# Fitting an antibody Fv to a Burkholderiales ATPase

The site on this target, an ATPase with chaperone activity from Burkholderiales, poses a problem of mixed chemistry. Its largely helical surface sets aspartates and glutamates right beside methionines and leucines. An antibody has to cover the nonpolar side chains without taking the neighbouring carboxylates out of water and leaving them unpaired.

The target sequence, which may be a single domain of the protein, is: MNDSITLPASFVSLYQPEGRTRPELPLREIAERHELCEDMAQMLAEPARALPLALGITEADVLERMHAVAGADDTGLSPAEATWVVRRLAELLGWPDPGA

The starting Fv is: VH: EVQLVESGGGLVQPGGSLRLSCAASGFTFRRFNMNWVRQAPGKGLEWVGEIRSFVASSTTHYAESVKGRFTISRDDSKNSLYLQMNSLKTEDTAVYYCARLKKSYGVRNPKEYHESPWGQGTTVTVSS VL: DIVMTQTPLSLSVTPGQPASISCKSSQSLLNLLGKNNLNWVLQKPGQSPQRLIYEASNRASGVPDRFSGSGSGTDFTLKISRVEAEDVGVYYCMQDYGPPTFGQGTKLEIK

A model of the two together, with the target as the first chain:
């Protein structure tokens, strides 16, 4: 068995053209992007958990702020990757999934 | 242990060129933006420029005073940061530091995320 | 673009007495995470700079608890509750909200 890291289907699909099953990037490169996005979601969890109480805003409002953070120019994330990060962050926090 | 070590400083004439290096260790270098900061003799700290991480396409930004004359680059395979200085002026005389100034959101380790290491500096003297 | 203004630029303190340094930014440093992108950096004589405080009020690893930072938005303060001889040097505030910029520095001397 040659499986040290398993990629979530939801992440691999970010690199699949509509109607295709083969991703547009080598799986090695996708795995590196996944590690970056997962690390960002994990790092954002602590500040995100604190904001509803600290600012008196909703969990959805916090996730919108986190989307702006993940999508900032200096992150290097694509819009699809930033959305994935925010949805993963919601999952880590036990919050409603902001996407459809 | 996180370390940043600058080298390549020296004496150069006005109009000359010099290339500084910064060797990094102890952290995931490719995940971080890197900065050059300088300090003229008897003066305060002045930001020179930054190069963003590989994941942000290693884009560069410069202080107005050096724009067009200085070029920042990085080699992530060697964990190295560089500053190419051309058309040097006497006012470029300074100690040059490499530093990690901004947090990286792509790093989950709290120690690494919050650290802001500076090198020991390398001295550049521009004099005839 | 973000101008950082420190006061005072020089401070002479009797050992054991408190010291206070003010830093004002030309725009708010509060980010979307609810954190102030304001740092305090100390450069001791003959040494390279080292960060003392990040996010306005958090001490960096190994920084004594006599150092404290406070403030939010545009107005920030570094306090040293009891100045010691080893605290001499130049203190800079630095913002990392945008491209980093530094205050002019505050030279702390004993006596």
């Amino acid at each position: 068995m040659n499986d040290s890291i398993t990629l979530p289907a939801s992440f691999v699909s970010l690199y699949q053209p509509e109607g295709r099953t083969r991703p547009e990037l080598p799986l090695r490169e996708i795995a590196e992007r996944h590690e970056l996005c997962e690390d960002m979601a994990q790092m954002l969890a602590e500040p995100a958990r604190a904001l509803p109480l600290a600012l008196g805003i909703t969990e959805a409002d916090v996730l919108e702020r986190m989307h702006a953070v993940a999508g900032a120019d200096d992150t290097g994330l694509s819009p699809a990757e930033a959305t994935w990060v925010v949805r993963r962050l919601a999952e880590l926090l036990g919050w409603p999934d902001p996407g459809a | 242990e996180v370390q940043l070590v600058e080298s390549g400083g020296g004496l150069v004439q006005p109009g000359g060129s010099l290339r500084l290096s910064c060797a990094a260790s102890g952290f995931t270098f490719r995940r971080f933006n890197m900065n050059w900061v300088r300090q003229a003799p008897g003066k305060g700290l002045e930001w020179v420029g930054e190069i963003r991480s590989f994941v942000a396409s290693s884009t560069t930004h410069y202080a107005e005073s050096v724009k067009g004359r200085f070029t920042i680059s990085r080699d992530d395979s060697k964990n190295s940061l560089y500053l190419q200085m051309n058309s040097l002026k006497t006012e470029d005389t300074a100690v040059y530091y490499c530093a990690r100034l901004k947090k990286s959101y792509g790093v989950r380790n709290p120690k690494e995320y919050h650290e802001s290491p500076w090198g020991q500096g390398t001295t550049v003297t521009v004099s005839s | 673009d973000i101008v950082m203004t420190q006061t005072p630029l020089s401070l002479s303190v009797t050992p054991g007495q408190p010291a206070s340094i003010s830093c004002k930014s030309s725009q708010s440093l509060l980010n979307l995470l609810g954190k102030n992108n304001l740092n305090w950096v100390l450069q001791k004589p003959g040494q390279s700079p080292q960060r003392l405080i990040y996010e306005a009020s958090n001490r960096a690893s190994g920084v004594p608890d006599r150092f404290s930072g406070s403030g939010s938005g545009t107005d920030f303060t570094l306090k040293i509750s009891r100045v010691e001889a080893e605290d001499v040097g130049v203190y800079y505030c630095m913002q990392d909200y945008g491209p980093p910029t530094f205050g002019q520095g505050t030279k702390l001397e004993i006596k």

All structures and outcomes here are computed, so each verdict reflects a predicted interface and no measured affinity. Antibody residues carry HC or LC for the heavy or light chain, and unprefixed residues belong to the target. Numbering runs sequentially along each chain rather than following an antibody scheme.

In the starting model, HC Arg30 forms a salt bridge with Glu32, HC Arg31 with Glu35 and Asp39, and HC Arg108 with Asp39. HC Tyr105 lies against Met40, Met43 and Val69. LC Leu32 and LC Leu33 together cover Leu44, Pro47, Arg65, Met66 and Val69. Each variant is built on the best design so far and compared with it.

## HC p.Pro110Lys/p.Tyr113Arg

This pair of CDR-H3 substitutions gives a better predicted binder than the starting Fv, and both are carried forward. HC Pro110 has no steady target contact, whereas the lysine just grazes Glu46. The arginine at HC 113 rests on Met43, as the tyrosine does. Extra positive charge may suit this acidic target, but no new salt bridge appears, and this variant cannot tell us which substitution matters.

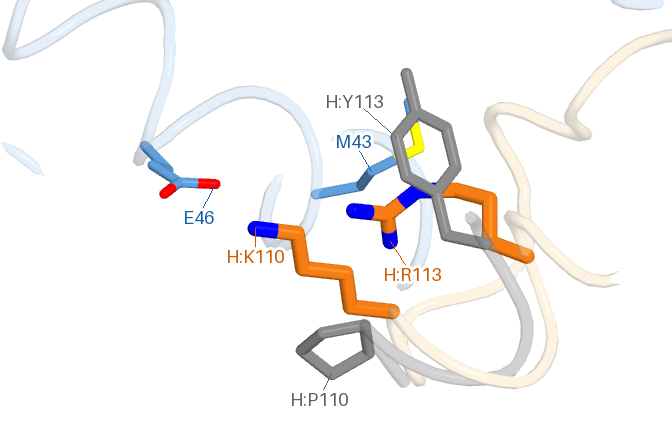
HC p.Pro110Lys/p.Tyr113Arg near Met43 and Glu46, with old side chains in gray, new ones in orange and target residues in blue. Each close-up shows one of several predicted models, with close polar atoms joined by dashes; the text goes by what most predictions agree on, which may be fewer bonds.

## LC p.Gly34Leu

With leucine at this CDR-L1 position, the Fv is a better predicted binder and becomes the best design so far. The glycine only brushes Leu51, while the leucine packs against both Leu51 and Leu55. The likely benefit is more buried nonpolar surface, continuing the patch made by the preceding light-chain leucines. The gain comes even though HC Ala56 loses its packing on Asp74.

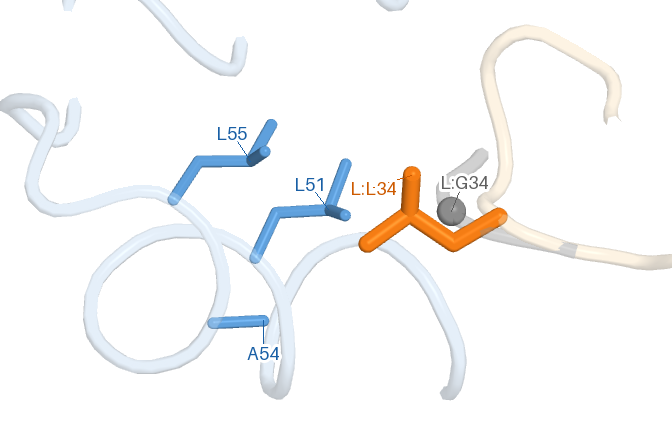
LC p.Gly34Leu with target residues Leu51, Ala54 and Leu55.

## HC p.Arg52Lys

Predicted binding is about the same after this CDR-H2 substitution, so the arginine stays. In the parent model it forms a salt bridge with Asp73 and leans on Asp74; the lysine pairs with Asp74 instead. The positive charge still finds a carboxylate, which plausibly makes this an even trade.

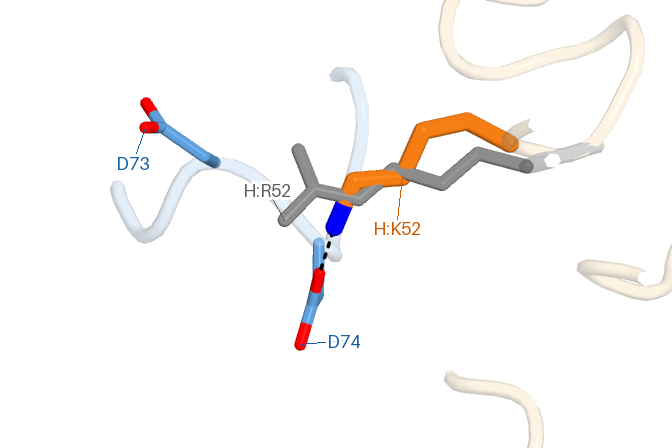
HC p.Arg52Lys beside target residues Asp73 and Asp74.

## HC p.Arg31Leu

This CDR-H1 variant is a poorer predicted binder and is dropped. HC Arg31 both lies against Leu36 and forms a salt bridge with Asp39, but leucine keeps no steady contact with the target. Although leucine is chemically a reasonable partner for Leu36, the position appears to need the reach and charge that arginine supplies.

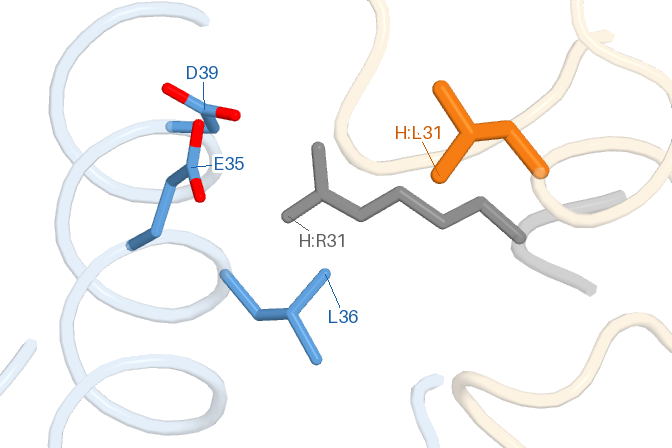
HC p.Arg31Leu with Glu35, Leu36 and Asp39 of the target.

## HC p.Arg113Tyr

Restoring the original CDR-H3 tyrosine gives a comparable predicted binder, and HC Arg113 is retained. Either side chain sits on Met43. Nearby, HC Lys102 gains a salt bridge with Asp74, and HC Tyr105 picks up Val69 while letting go of Met43, Asp74 and Thr75.

Arginine at HC 113 thus seems dispensable in this background. That points toward HC Lys110 as the source of the earlier paired gain, though only indirectly, since the light chain has changed in the meantime.

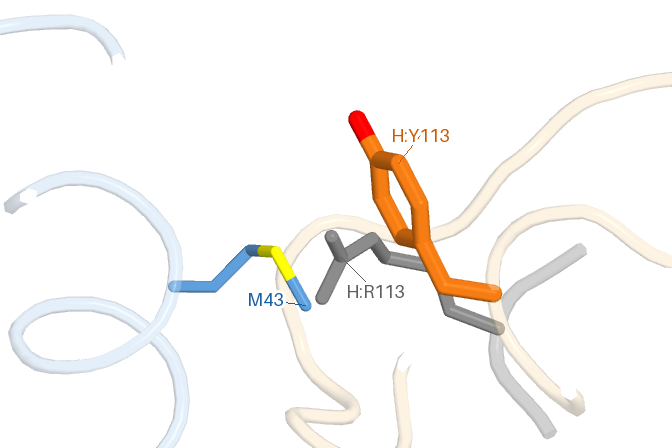
HC p.Arg113Tyr next to target Met43.

## HC p.Val55Leu

Lengthening this CDR-H2 side chain leaves predicted binding essentially unchanged, and valine is kept. Both residues contact Leu36, and the leucine variant adds a backbone hydrogen bond to Arg33. That bond brings no evident benefit, perhaps because it replaces hydrogen bonds to water.

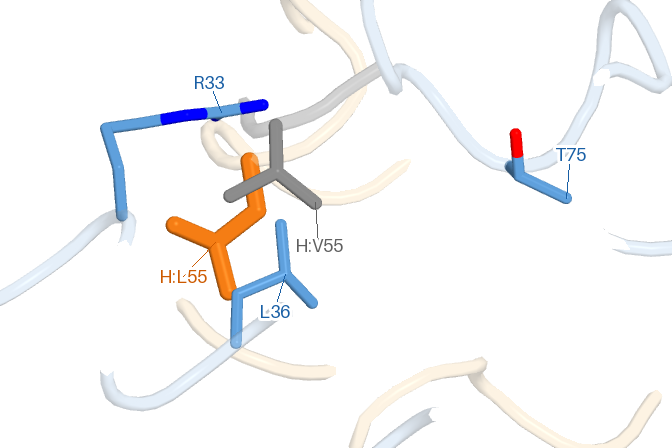
HC p.Val55Leu among target residues Arg33, Leu36 and Thr75.

## HC p.Gly106Phe

Phenylalanine at this CDR-H3 position makes a better predicted binder, now the best design so far. The glycine makes only glancing contact with Leu36, Asp39, Met40 and Met43. The ring packs against Leu36, Met40, Thr75 and Leu77, spanning the space between a helix and a segment much later in the target sequence. It probably fills a largely nonpolar hollow that glycine leaves empty. Elsewhere, HC Phe54 settles against Glu32 and HC Tyr105 loses its packing on Asp74.

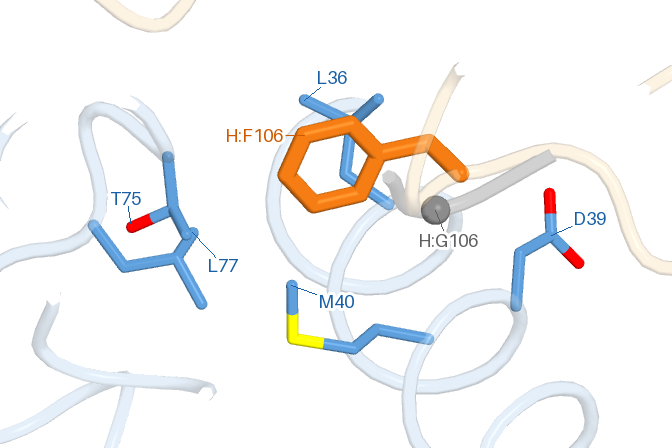
HC p.Gly106Phe with target residues Leu36, Asp39, Met40, Thr75 and Leu77.

## HC p.Phe54Ile/p.Val55Ile

The variant with adjacent isoleucines in CDR-H2 is neither a better nor a poorer predicted binder, and it is not taken forward. HC Phe54 lies on Glu32 and Leu36, where its replacement has no steady contact. At HC 55, isoleucine keeps the valine's contact with Leu36 but not with Gly76. Losing this packing at no clear cost suggests that it contributes little, although the substitutions could mask each other's effects.

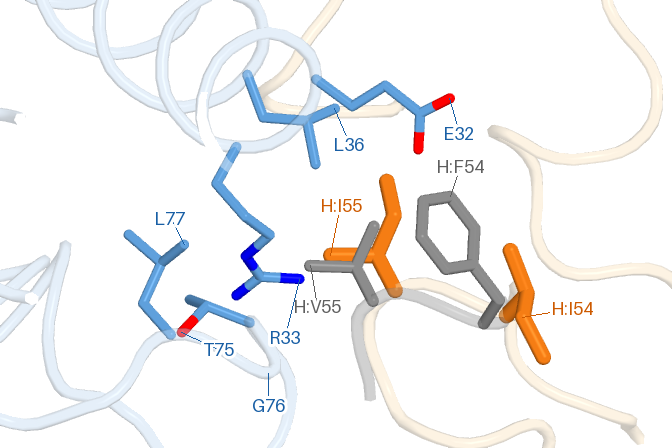
HC p.Phe54Ile/p.Val55Ile near target residues Glu32, Arg33, Leu36 and Thr75 to Leu77.

## HC p.Arg52Gln/p.Ala56Asn

Together these CDR-H2 substitutions yield a similar predicted binder, so neither is adopted. HC Arg52 packs against Asp74 in the current model, and glutamine scarcely reaches it. HC Ala56 only skims Asp74, Thr75 and Gly76, whereas asparagine hydrogen-bonds to the Asp73 backbone and rests on Asp74 and Gly76. HC Arg31 also gains packing against Glu35. Gains at HC 56 may offset losses at HC 52, but the pair does not separate them.

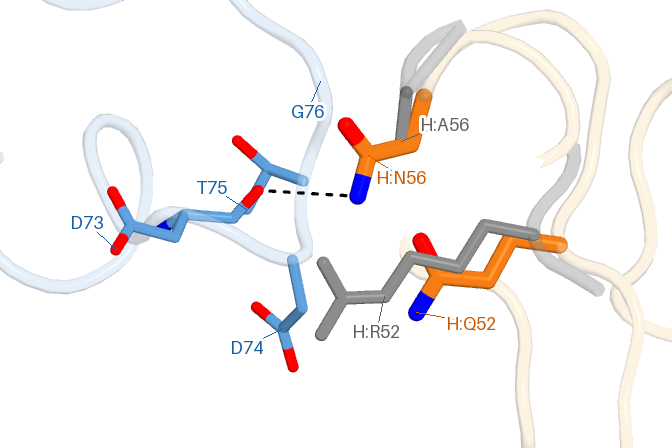
HC p.Arg52Gln/p.Ala56Asn along the target stretch from Asp73 to Gly76.

## LC p.Leu30Ile

This CDR-L1 isomer swap makes no appreciable difference to predicted binding, and leucine remains. Neither side chain holds a steady contact with the target, so moving the branch point has little at the interface to act on.

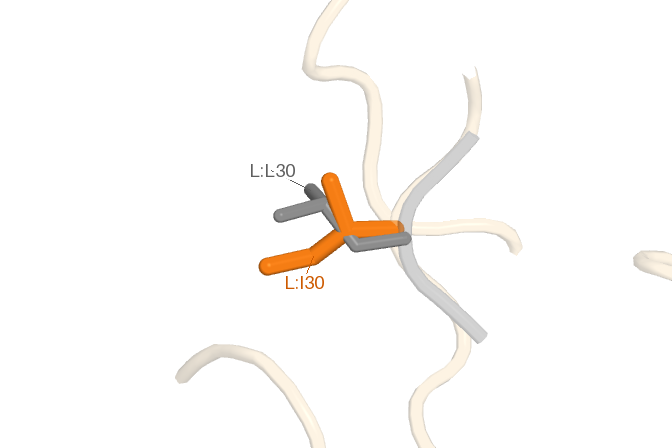
LC p.Leu30Ile, with no target residue close enough to be drawn.

## HC p.Ser53Asn

The asparagine variant is about as good a predicted binder as its parent, which stays the best design so far. Although HC 53 lies between contacting residues in CDR-H2, neither serine nor asparagine steadily engages the target. The larger polar group apparently finds no partner there.

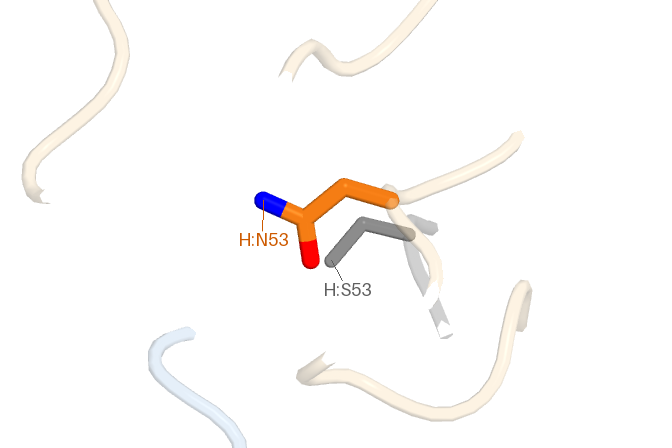
HC p.Ser53Asn, with no target residue within drawing distance.

## HC p.Lys102Leu/p.Arg108Glu

Replacing both of these basic CDR-H3 residues produces a poorer predicted binder, and the pair is discarded. HC Lys102 has only a marginal contact with Asp74, and leucine has no steady one. HC Arg108 packs along Asp39 and Gln42 and forms a salt bridge with Asp39. Glutamate keeps the Gln42 contact but puts a negative charge close to Asp39.

Turning attraction into repulsion is a plausible cause. Still, both substitutions make the loop less positive against an acidic surface, and neither is tested alone.

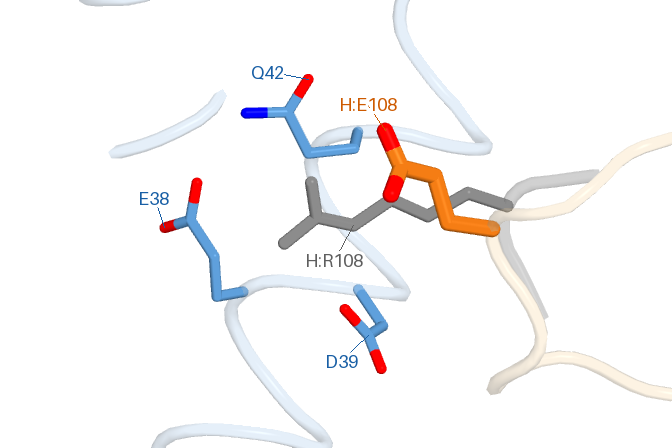
HC p.Arg108Glu with target residues Glu38, Asp39 and Gln42.

## LC p.Leu34Ile

Isoleucine here gives an equivalent predicted binder, so leucine is kept in CDR-L1. Both pack against Leu51 and Leu55, and in the variant HC Tyr105 also gains contact with Val69. Taken with the glycine comparison, this suggests that the patch rewards aliphatic bulk and tolerates either branching pattern.

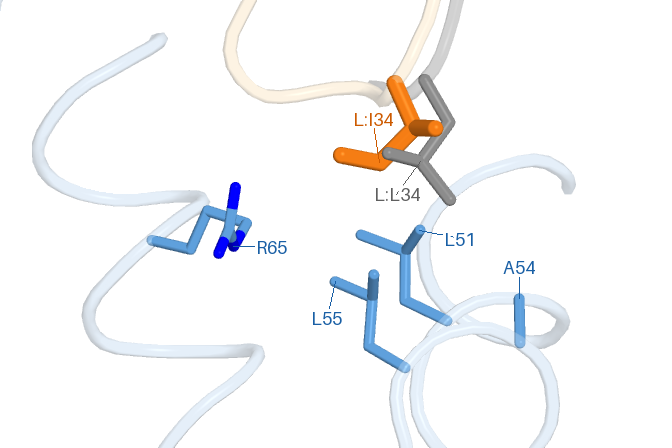
LC p.Leu34Ile beside Leu51, Ala54, Leu55 and Arg65 of the target.

## HC p.Phe54Tyr

Adding a hydroxyl to this CDR-H2 ring leaves predicted binding about level, and phenylalanine stays. Tyrosine still lies on Glu32 and now hydrogen-bonds to it, but gives up the packing against Leu36. This could be an even exchange, though the tolerance of isoleucine in the earlier pair suggests that little depends on this side chain.

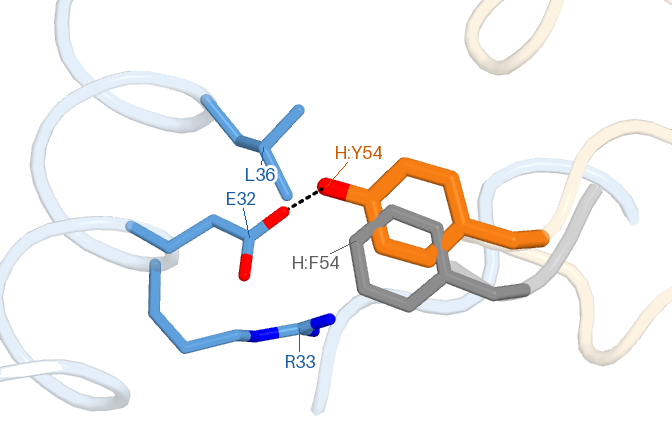
HC p.Phe54Tyr with target residues Glu32, Arg33 and Leu36.

## HC p.Phe106Arg

With arginine at this CDR-H3 position, the Fv is a poorer predicted binder, and phenylalanine is retained. Arginine still contacts Met40 and Thr75 and adds hydrogen bonds to the backbone of Asp74 and Thr75, but it no longer packs against Leu36 or Leu77. HC Val55 also loses Gly76, and HC Tyr105 loses Met40. Size alone seems insufficient: the new hydrogen bonds probably cannot repay the lost packing and the cost of desolvating a charge among nonpolar side chains.

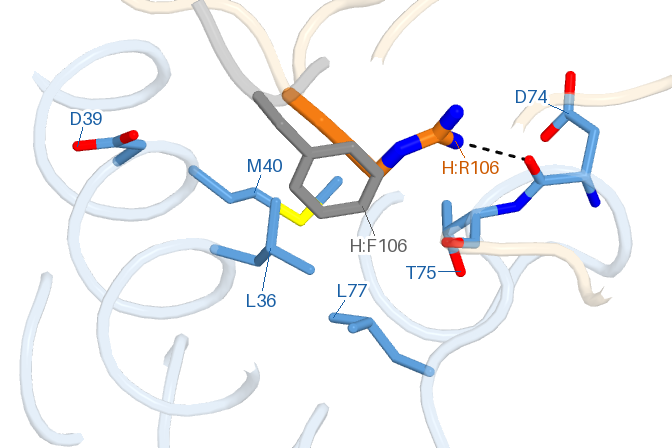
HC p.Phe106Arg among target residues Leu36, Asp39, Met40, Asp74, Thr75 and Leu77.

## HC p.Gly106Phe/p.Pro110Lys/p.Tyr113Arg with LC p.Gly34Leu

The best design overall carries these four substitutions. It is a far better predicted binder than the starting Fv, and its interface is modelled with confidence.

Its sequence is: VH: EVQLVESGGGLVQPGGSLRLSCAASGFTFRRFNMNWVRQAPGKGLEWVGEIRSFVASSTTHYAESVKGRFTISRDDSKNSLYLQMNSLKTEDTAVYYCARLKKSYFVRNKKERHESPWGQGTTVTVSS VL: DIVMTQTPLSLSVTPGQPASISCKSSQSLLNLLLKNNLNWVLQKPGQSPQRLIYEASNRASGVPDRFSGSGSGTDFTLKISRVEAEDVGVYYCMQDYGPPTFGQGTKLEIK

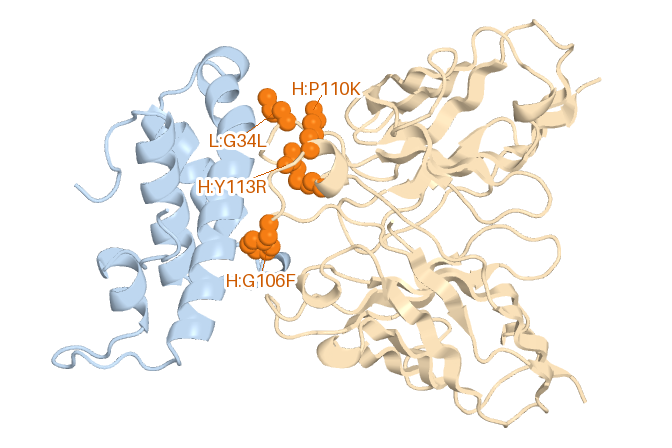
The whole final complex, with the target in pale blue, the Fv in pale orange and the side chains that differ from the start as orange spheres.

## What this target wants from a binder

The predictions favor nonpolar side chains on two patches. HC 106 does best with phenylalanine, among the residues tried, against Leu36, Met40, Thr75 and Leu77. LC 34 takes leucine or isoleucine against Leu51 and Leu55. HC Tyr105, LC Leu32 and LC Leu33 supply further packing in the model, although no variant tests them.

Along the acidic helix, the predictions favor long, positive side chains. HC Arg31, pairing with Glu35 and Asp39, has the most direct support. The case for HC Arg108 at Asp39 rests on a double substitution, and that for HC Arg30 at Glu32 on its modelled salt bridge alone. HC Lys110 is worth keeping on indirect evidence, while HC 113 covers Met43 with either arginine or tyrosine.

The substitutions tried at HC 52 to 56 and LC 30 leave predicted binding about the same, even when they add a hydrogen bond. What the predictions argue against is glycine facing either nonpolar patch, a charged residue in place of the ring at HC 106, and removing or reversing the positive charge around Asp39.